# Substitutions in a minibinder against a Rokubacteria sensor histidine kinase

The starting design was a helical minibinder of 94 residues. It lay with its third and fourth helices against the target, a sequence from an NtrC family two-component sensor histidine kinase of unclassified Candidatus Rokubacteria.

Target sequence: MSRIGRQRRILVVEDDEMVRDAVAMMLRTDDHEVVTASTAAEALGLLERGSYDVIVSDLRIPYMDGPTFYREVKQRWPAALPRLIFMTGSAEDPESARFLRETGVPVLAKPFTPESLRQAVQRAFGAP

Starting design: DDDDLIEKIKKFLRRVARRVGKDDDDATEEELRKEFDEDREELREYRKELRKIEDKEESRKLLKEIFKQLKEALKDFSPKAIIILLRFFFLLIA

Folding the sequences together gives this model.
Amino acid sequence: MSRIGRQRRILVVEDDEMVRDAVAMMLRTDDHEVVTASTAAEALGLLERGSYDVIVSDLRIPYMDGPTFYREVKQRWPAALPRLIFMTGSAEDPESARFLRETGVPVLAKPFTPESLRQAVQRAFGAP
Amino acid sequence: DDDDLIEKIKKFLRRVARRVGKDDDDATEEELRKEFDEDREELREYRKELRKIEDKEESRKLLKEIFKQLKEALKDFSPKAIIILLRFFFLLIA
């Protein structure tokens, strides 16, 4: 058990309140600081005002899809891009599948386990 | 019908919350996972039935209320117990 340096600041982007709260609770059980956003616009505003060790975002968010959110992060906060994780639903359309394959962003397919979420966060934070 | 399903889900989640609150903190995640195997299968059946409900907005609203009540109960649970309950609930809502 580490005394220092294990606590991370994580941004969770998810429009569904139940999913958002459940994911935040899973991460807080690992003693992380979790900030939530229900829209991509809110998430971008939070990124302007602070930094995050990991970003966990739903791939499908109303009004700004994941590829658009990805491009915004790539342009404006390139240091955060390696720490991005997408959450996906049960079925991916071909365009979304191509996007994920081409960018290589780690993916958590819902419903994922708390253990797989923990591992994805640990791997993302360790990225250069 | 839809009301009957929601009530069954409420009873199920309350039963799981009670069992999770009684579990020993020393138990491994694998041991707890095995202990709840039958509950996971029952939950998958409820998930299938929920996906068939025509009025998805109303069923989702009722699940939100149930989740709010469960979150309040979780304040006193160990981290391992919270994780088990969230595993069940996440399967239901995701």

All structures and binding changes were computed rather than measured.

On binder helix 3, Arg60, Leu63, Lys64 and Phe67 gathered around target Met18, while Arg60 and Lys71 formed salt bridges with target Asp16 and Asp21, respectively. On helix 4, Leu86 and Phe90 covered a nonpolar patch around target Ala22 and Met26. The binder's C-terminus reached the target loop at Lys110 and Pro111.

## Glu29His, Phe67Met, Phe89Tyr and Phe90Leu

When Glu29His, Phe67Met, Phe89Tyr and Phe90Leu were introduced, predicted binding was greatly weakened. Binder Glu29 had lain near the like-charged target Glu115, and the phenylalanines had covered the surface from target Met18 to Phe112. The variant could not be placed reliably, and no single substitution could be blamed. The starting design remained the incumbent, or best design so far.

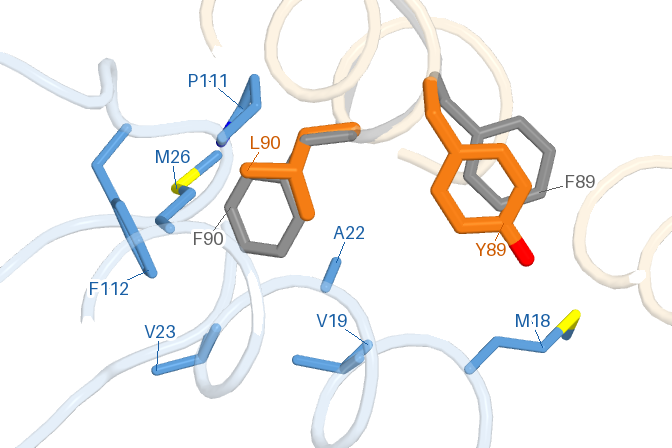
Phe90Leu and Phe89Tyr, with old side chains gray, new ones orange, and target residues including Met18, Met26 and Phe112 blue. Each close-up shows one of several predicted models, with close polar atoms joined by dashes; the description keeps to bonds found in a majority of the models.

## Glu29Arg, Leu63Val, Leu86Met and Leu91Tyr

With Glu29Arg, Leu63Val, Leu86Met and Leu91Tyr, predicted affinity sank far below the incumbent's. Binder Leu63 had touched target Met18, Leu86 the patch around target Met26, and Leu91 target Pro111. Reshaping these side chains together may have spoiled the fit, but no dependable complex emerged to show how.

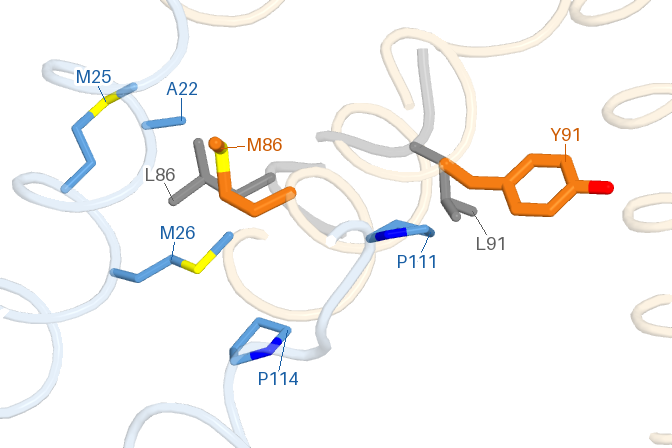
Leu86Met and Leu91Tyr beside target Ala22, Met25, Met26 and Pro111.

## Ala94Phe

When Ala94Phe was introduced, the modelled complex was tighter. The binder's terminal alanine had touched target Lys110 and Pro111. Phenylalanine kept both contacts and also reached target Val19, so its ring probably buried more nonpolar surface between the target's helix and loop. This variant became the incumbent.

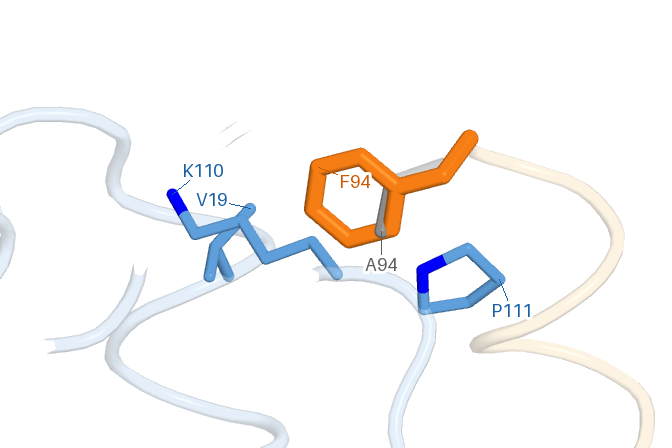
Ala94Phe beside target Val19, Lys110 and Pro111.

## Ile82Thr, Phe90Lys, Ile93Ala and Phe94Val

The combination of Ile82Thr, Phe90Lys, Ile93Ala and Phe94Val left the binder's predicted hold much looser. Binder Ile82 had rested on target Thr29, and the other three had covered target residues including Met18, Val19 and Met26. No reliable placement was found. Smaller side chains and a charge facing a nonpolar patch were both plausible causes.

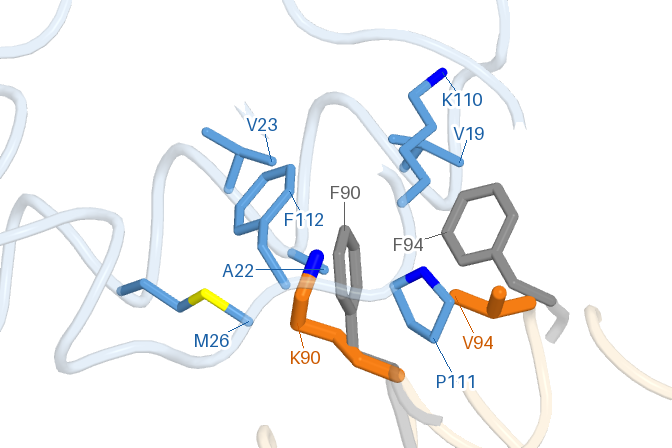
Phe90Lys and Phe94Val, overlaid on the incumbent's pose, with target Val19, Met26, Pro111 and Phe112.

## Arg60Lys

Arg60Lys made predicted binding weaker. Arginine had paired with target Asp16 and lain against Met18, whereas lysine only grazed Asp16. Binder Phe90 also lost contact with target Val19 and Pro111. Positive charge alone seemed insufficient, perhaps because the site favored arginine's longer reach and broad guanidinium group.

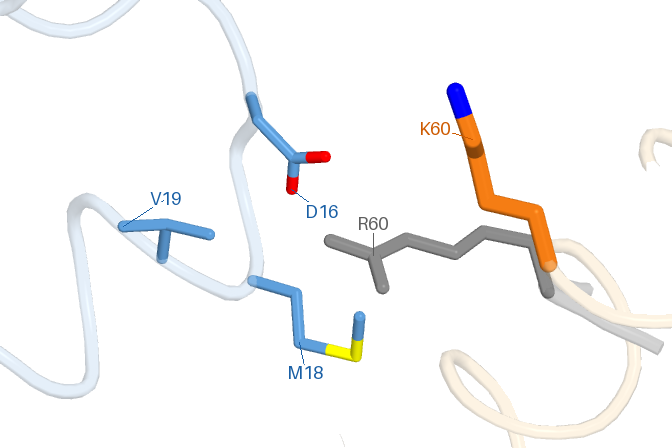
Arg60Lys beside target Asp16, Met18 and Val19.

## Lys22Arg

When Lys22Arg was introduced into the incumbent, predicted binding was essentially unchanged. Neither residue at this binder loop position made lasting contact with the target, and the substitution was not kept.

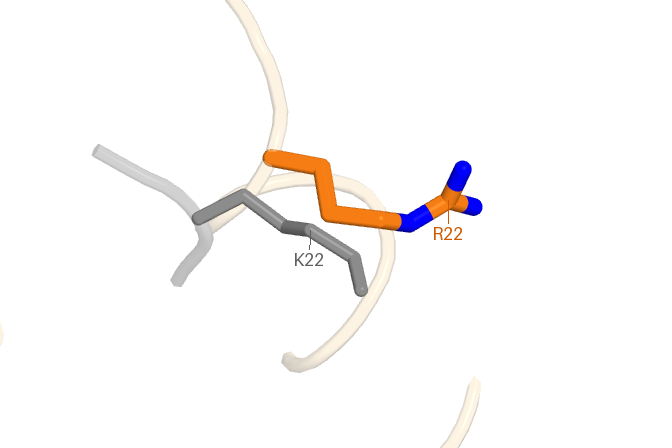
Lys22Arg, with no target residue near enough to be drawn.

## Lys64Arg

The Lys64Arg variant's computed affinity stayed about level with the incumbent's. Both side chains leaned on target Met18 from helix 3, presumably through the hydrocarbon stems they share. The incumbent retained lysine.

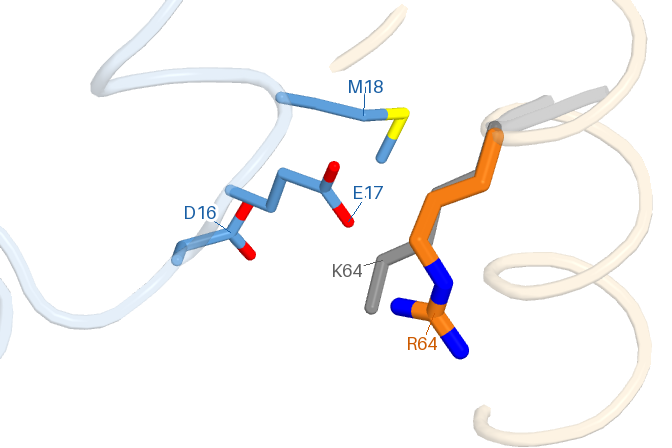
Lys64Arg beside target Asp16, Glu17 and Met18.

## Arg87Leu

With Arg87Leu, the modelled complex was weaker. Like arginine, leucine touched target Thr113 and Pro114 from helix 4. Elsewhere, binder Leu74 gained contact with target Met25 and binder Ile82 lost target Thr29. Removing a positive charge near target Glu115 may have mattered, but the incumbent showed no salt bridge from Arg87, so the contacts left the cause unsettled.

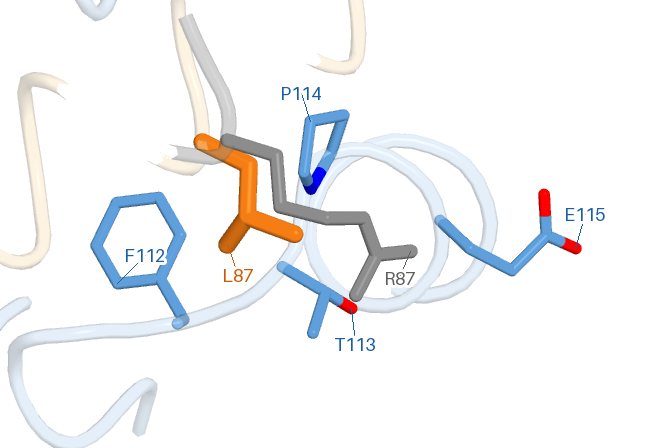
Arg87Leu beside target Thr113, Pro114 and Glu115.

## Arg60Glu, Phe67His, Leu86Phe and Leu91Gln

Together, Arg60Glu, Phe67His, Leu86Phe and Leu91Gln loosened the predicted hold sharply, leaving no trustworthy bound arrangement. Glutamate would be expected to repel target Asp16, arginine's former partner. Histidine and glutamine added polarity opposite target Ala22 and Pro111, and phenylalanine added bulk near target Met26. These effects could not be separated.

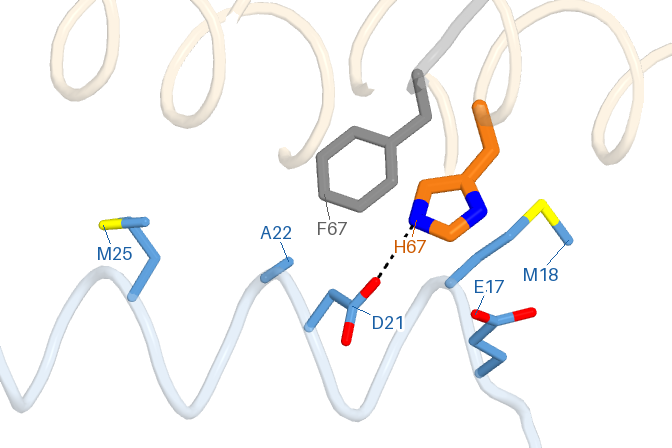
Phe67His beside target Met18, Asp21, Ala22 and Met25.

## Phe67Asp

Phe67Asp made predicted binding far weaker. The ring on helix 3 had covered target Met18, Asp21, Ala22 and Met25, and the variant had no well-defined position on the target. Aspartate probably both removed nonpolar packing and brought a like charge toward target Asp21.

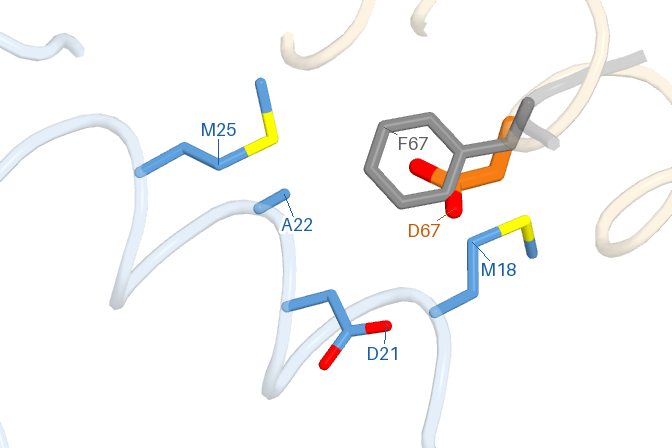
Phe67Asp, overlaid on the incumbent's pose, with target Met18, Asp21, Ala22 and Met25.

## Phe90Leu

When Phe90Leu was introduced alone, predicted binding was essentially unchanged. Phenylalanine had touched target Val19, Ala22, Val23, Met26, Pro111 and Phe112. Leucine kept only Met26, while binder Phe94 gained target Phe112, perhaps in compensation. Extensive contact thus did not make the ring indispensable, and this substitution alone was unlikely to explain the first trial. The incumbent kept Phe90.

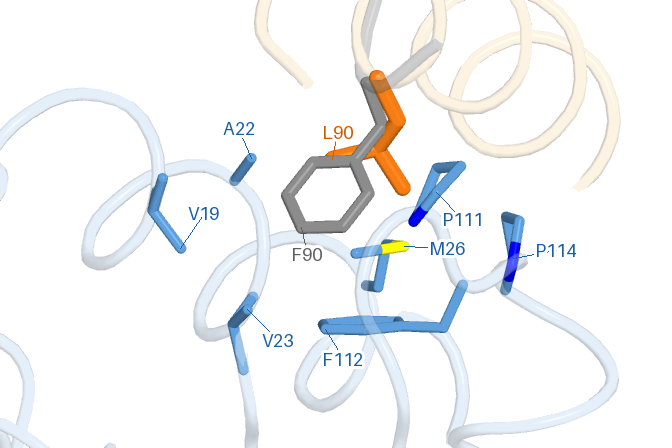
Phe90Leu beside target Val19, Val23, Met26 and Phe112.

## Leu86Gln

The Leu86Gln variant's predicted affinity fell far below the incumbent's. Leucine on helix 4 had nestled against target Ala22, Met25 and Met26, and no convincing complex was obtained with glutamine. Burying a polar amide among side chains that offer little hydrogen bonding was probably costly.

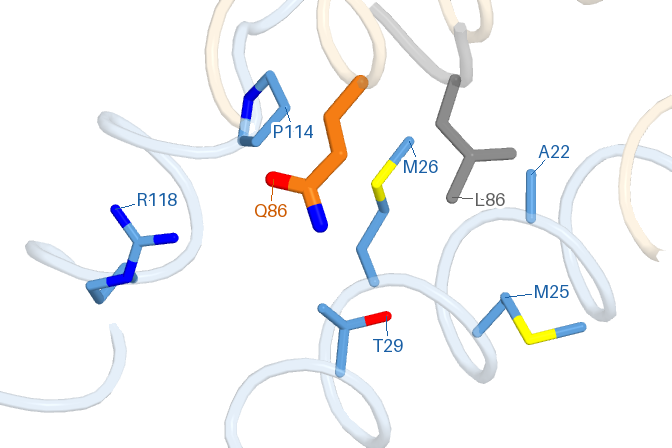
Leu86Gln beside target Ala22, Met25 and Met26.

## Ile83Trp

When Ile83Trp was introduced, the modelled complex was weaker. Isoleucine on helix 4 had touched target Met26, Thr29 and Pro114. Tryptophan lost Met26 and extended to target Asp30, Glu115 and Arg118. The larger ring apparently traded useful nonpolar packing for charged surroundings that suited it less.

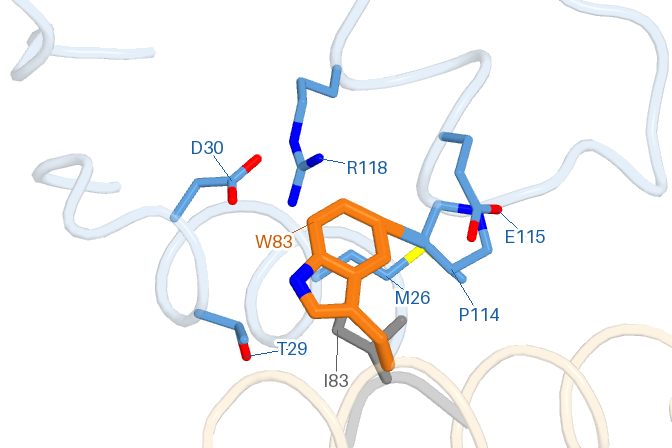
Ile83Trp beside target Met26, Thr29, Asp30, Glu115 and Arg118.

## Arg60Met, Phe67Trp, Leu86Ile and Leu91Ile

The predicted effect of Arg60Met, Phe67Trp, Leu86Ile and Leu91Ile was a looser hold. Methionine kept target Met18 but lost the Asp16 salt bridge, while tryptophan retained phenylalanine's partners. Binder Ile86 no longer reached target Ala22, nor Ile91 target Pro111, and binder Phe90 shifted from the target's Val19, Val23 and Met26 toward Thr113 and Pro114. Any of these losses could have contributed.

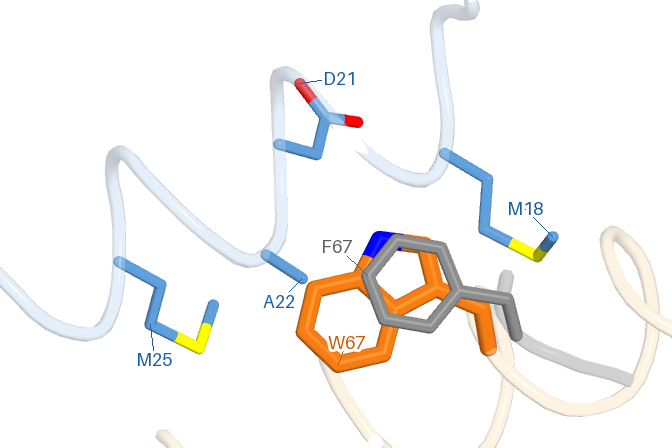
Phe67Trp beside target Met18, Asp21, Ala22 and Met25.

## Lys64Arg, Gln69Glu, Ile83Thr and Phe90Val

Lys64Arg, Gln69Glu, Ile83Thr and Phe90Val made predicted binding weaker. Binder Arg64 still touched target Met18, and position 69 stayed off the interface. Threonine kept only target Pro114, and valine merely brushed target Met26 and Phe112. Binder Leu91 lost target Pro111, although binder Leu74 and Phe94 gained contacts. Thinner packing along helix 4 was a likely explanation.

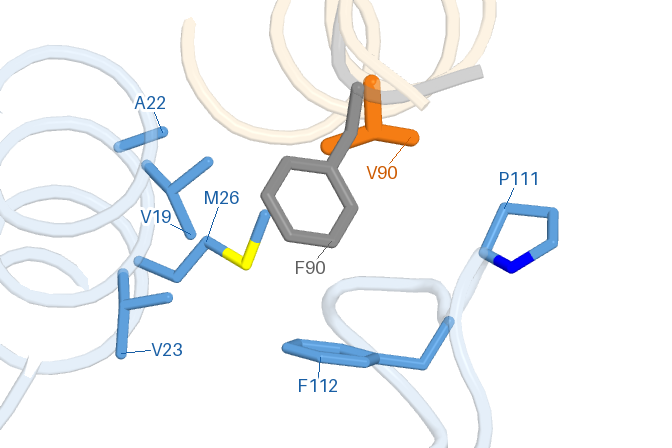
Phe90Val beside target Val19, Val23, Met26 and Phe112.

## Arg19Lys, Thr28Ser, Glu41Lys and Leu74Ala

When Arg19Lys, Thr28Ser, Glu41Lys and Leu74Ala were introduced into the incumbent, predicted binding was greatly improved. Binder Leu74 had only grazed target Met25, and none of the new residues made steady contact. Elsewhere, binder Arg33 gained a salt bridge with target Glu115, and binder Phe89 reached target Ala22. However, binder Glu29 approached the like-charged target Glu115, and binder Phe67, Lys71 and Arg87 lost their respective interactions with target Met18, Asp21 and Thr113. The binder may have settled differently, but the contacts did not explain so large a gain or single out a substitution. All four were carried forward.

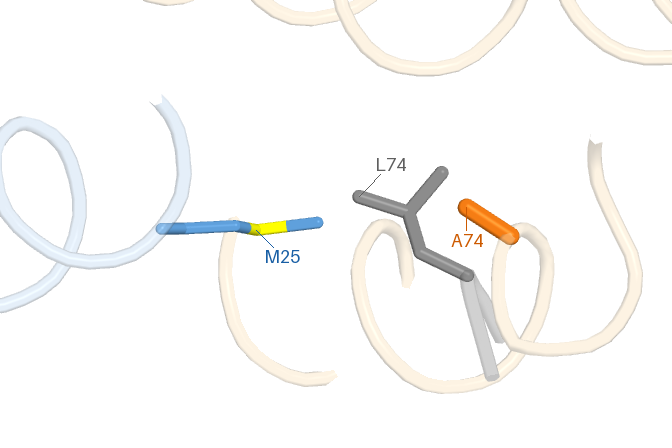
Leu74Ala beside target Met25.

## Arg33Met, Phe67Ala, Leu86Lys and Ile93Phe

With Arg33Met, Phe67Ala, Leu86Lys and Ile93Phe, computed affinity dropped far below the new incumbent's, and the binder's placement became uncertain. Methionine could not preserve the salt bridge to target Glu115, alanine removed the ring covering target Ala22, lysine put a charge opposite target Met25 and Met26, and phenylalanine added bulk near target Met18 and Val19. The earlier single substitutions made binder positions 67 and 86 plausible contributors.

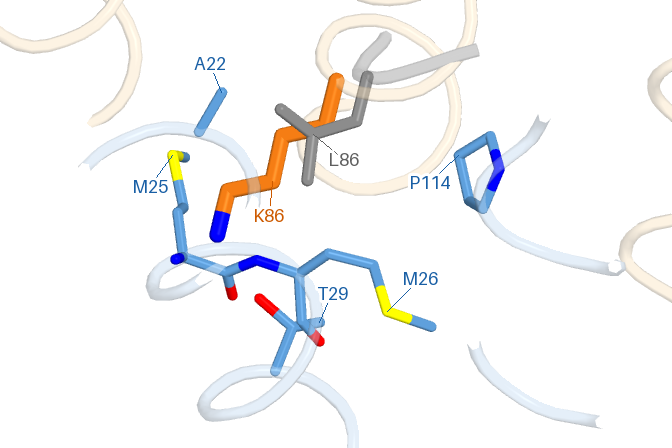
Leu86Lys, overlaid on the incumbent's pose, with target Ala22, Met25 and Met26.

## The best design and what the target favored

The best design combined Ala94Phe with Arg19Lys, Thr28Ser, Glu41Lys and Leu74Ala. It was predicted to bind far better than the starting design, through a confidently modelled interface.

Final design: DDDDLIEKIKKFLRRVARKVGKDDDDASEEELRKEFDEDRKELREYRKELRKIEDKEESRKLLKEIFKQLKEAAKDFSPKAIIILLRFFFLLIF

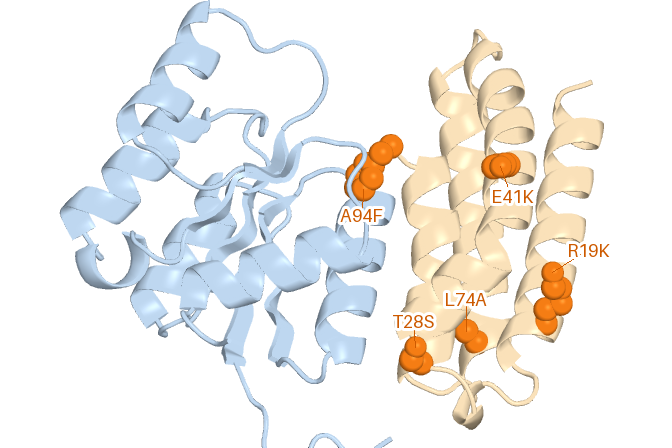
The final complex, with the target pale blue, the binder pale orange, and side chains differing from the start as orange spheres.

The predictions favored a nonpolar binder face over target Met18, Val19, Ala22, Met25 and Met26. Binder Phe67 and Leu86 appeared central, since a single charged or polar replacement at either was very costly. Position 90 accepted phenylalanine or leucine, position 83 preferred isoleucine to tryptophan, and position 94 gained from an aromatic ring between target Val19 and Pro111. Binder Leu63, Phe89 and Ile93 completed the cover of target Met18, though none was tested alone.

At the rim, the predictions favored arginine at binder positions 60 and 87, which in the final complex paired with target Asp16 and Glu115. That complex also paired binder Arg33, Lys64 and Glu29 with target Glu115, Glu17 and Arg118, respectively. Substitutions outside the interface were worth exploring as well. The modelled outcomes argued against polar or charged groups in the central patch, excess bulk at position 83, replacing Arg60 even with lysine, and reshaping several packing residues at once.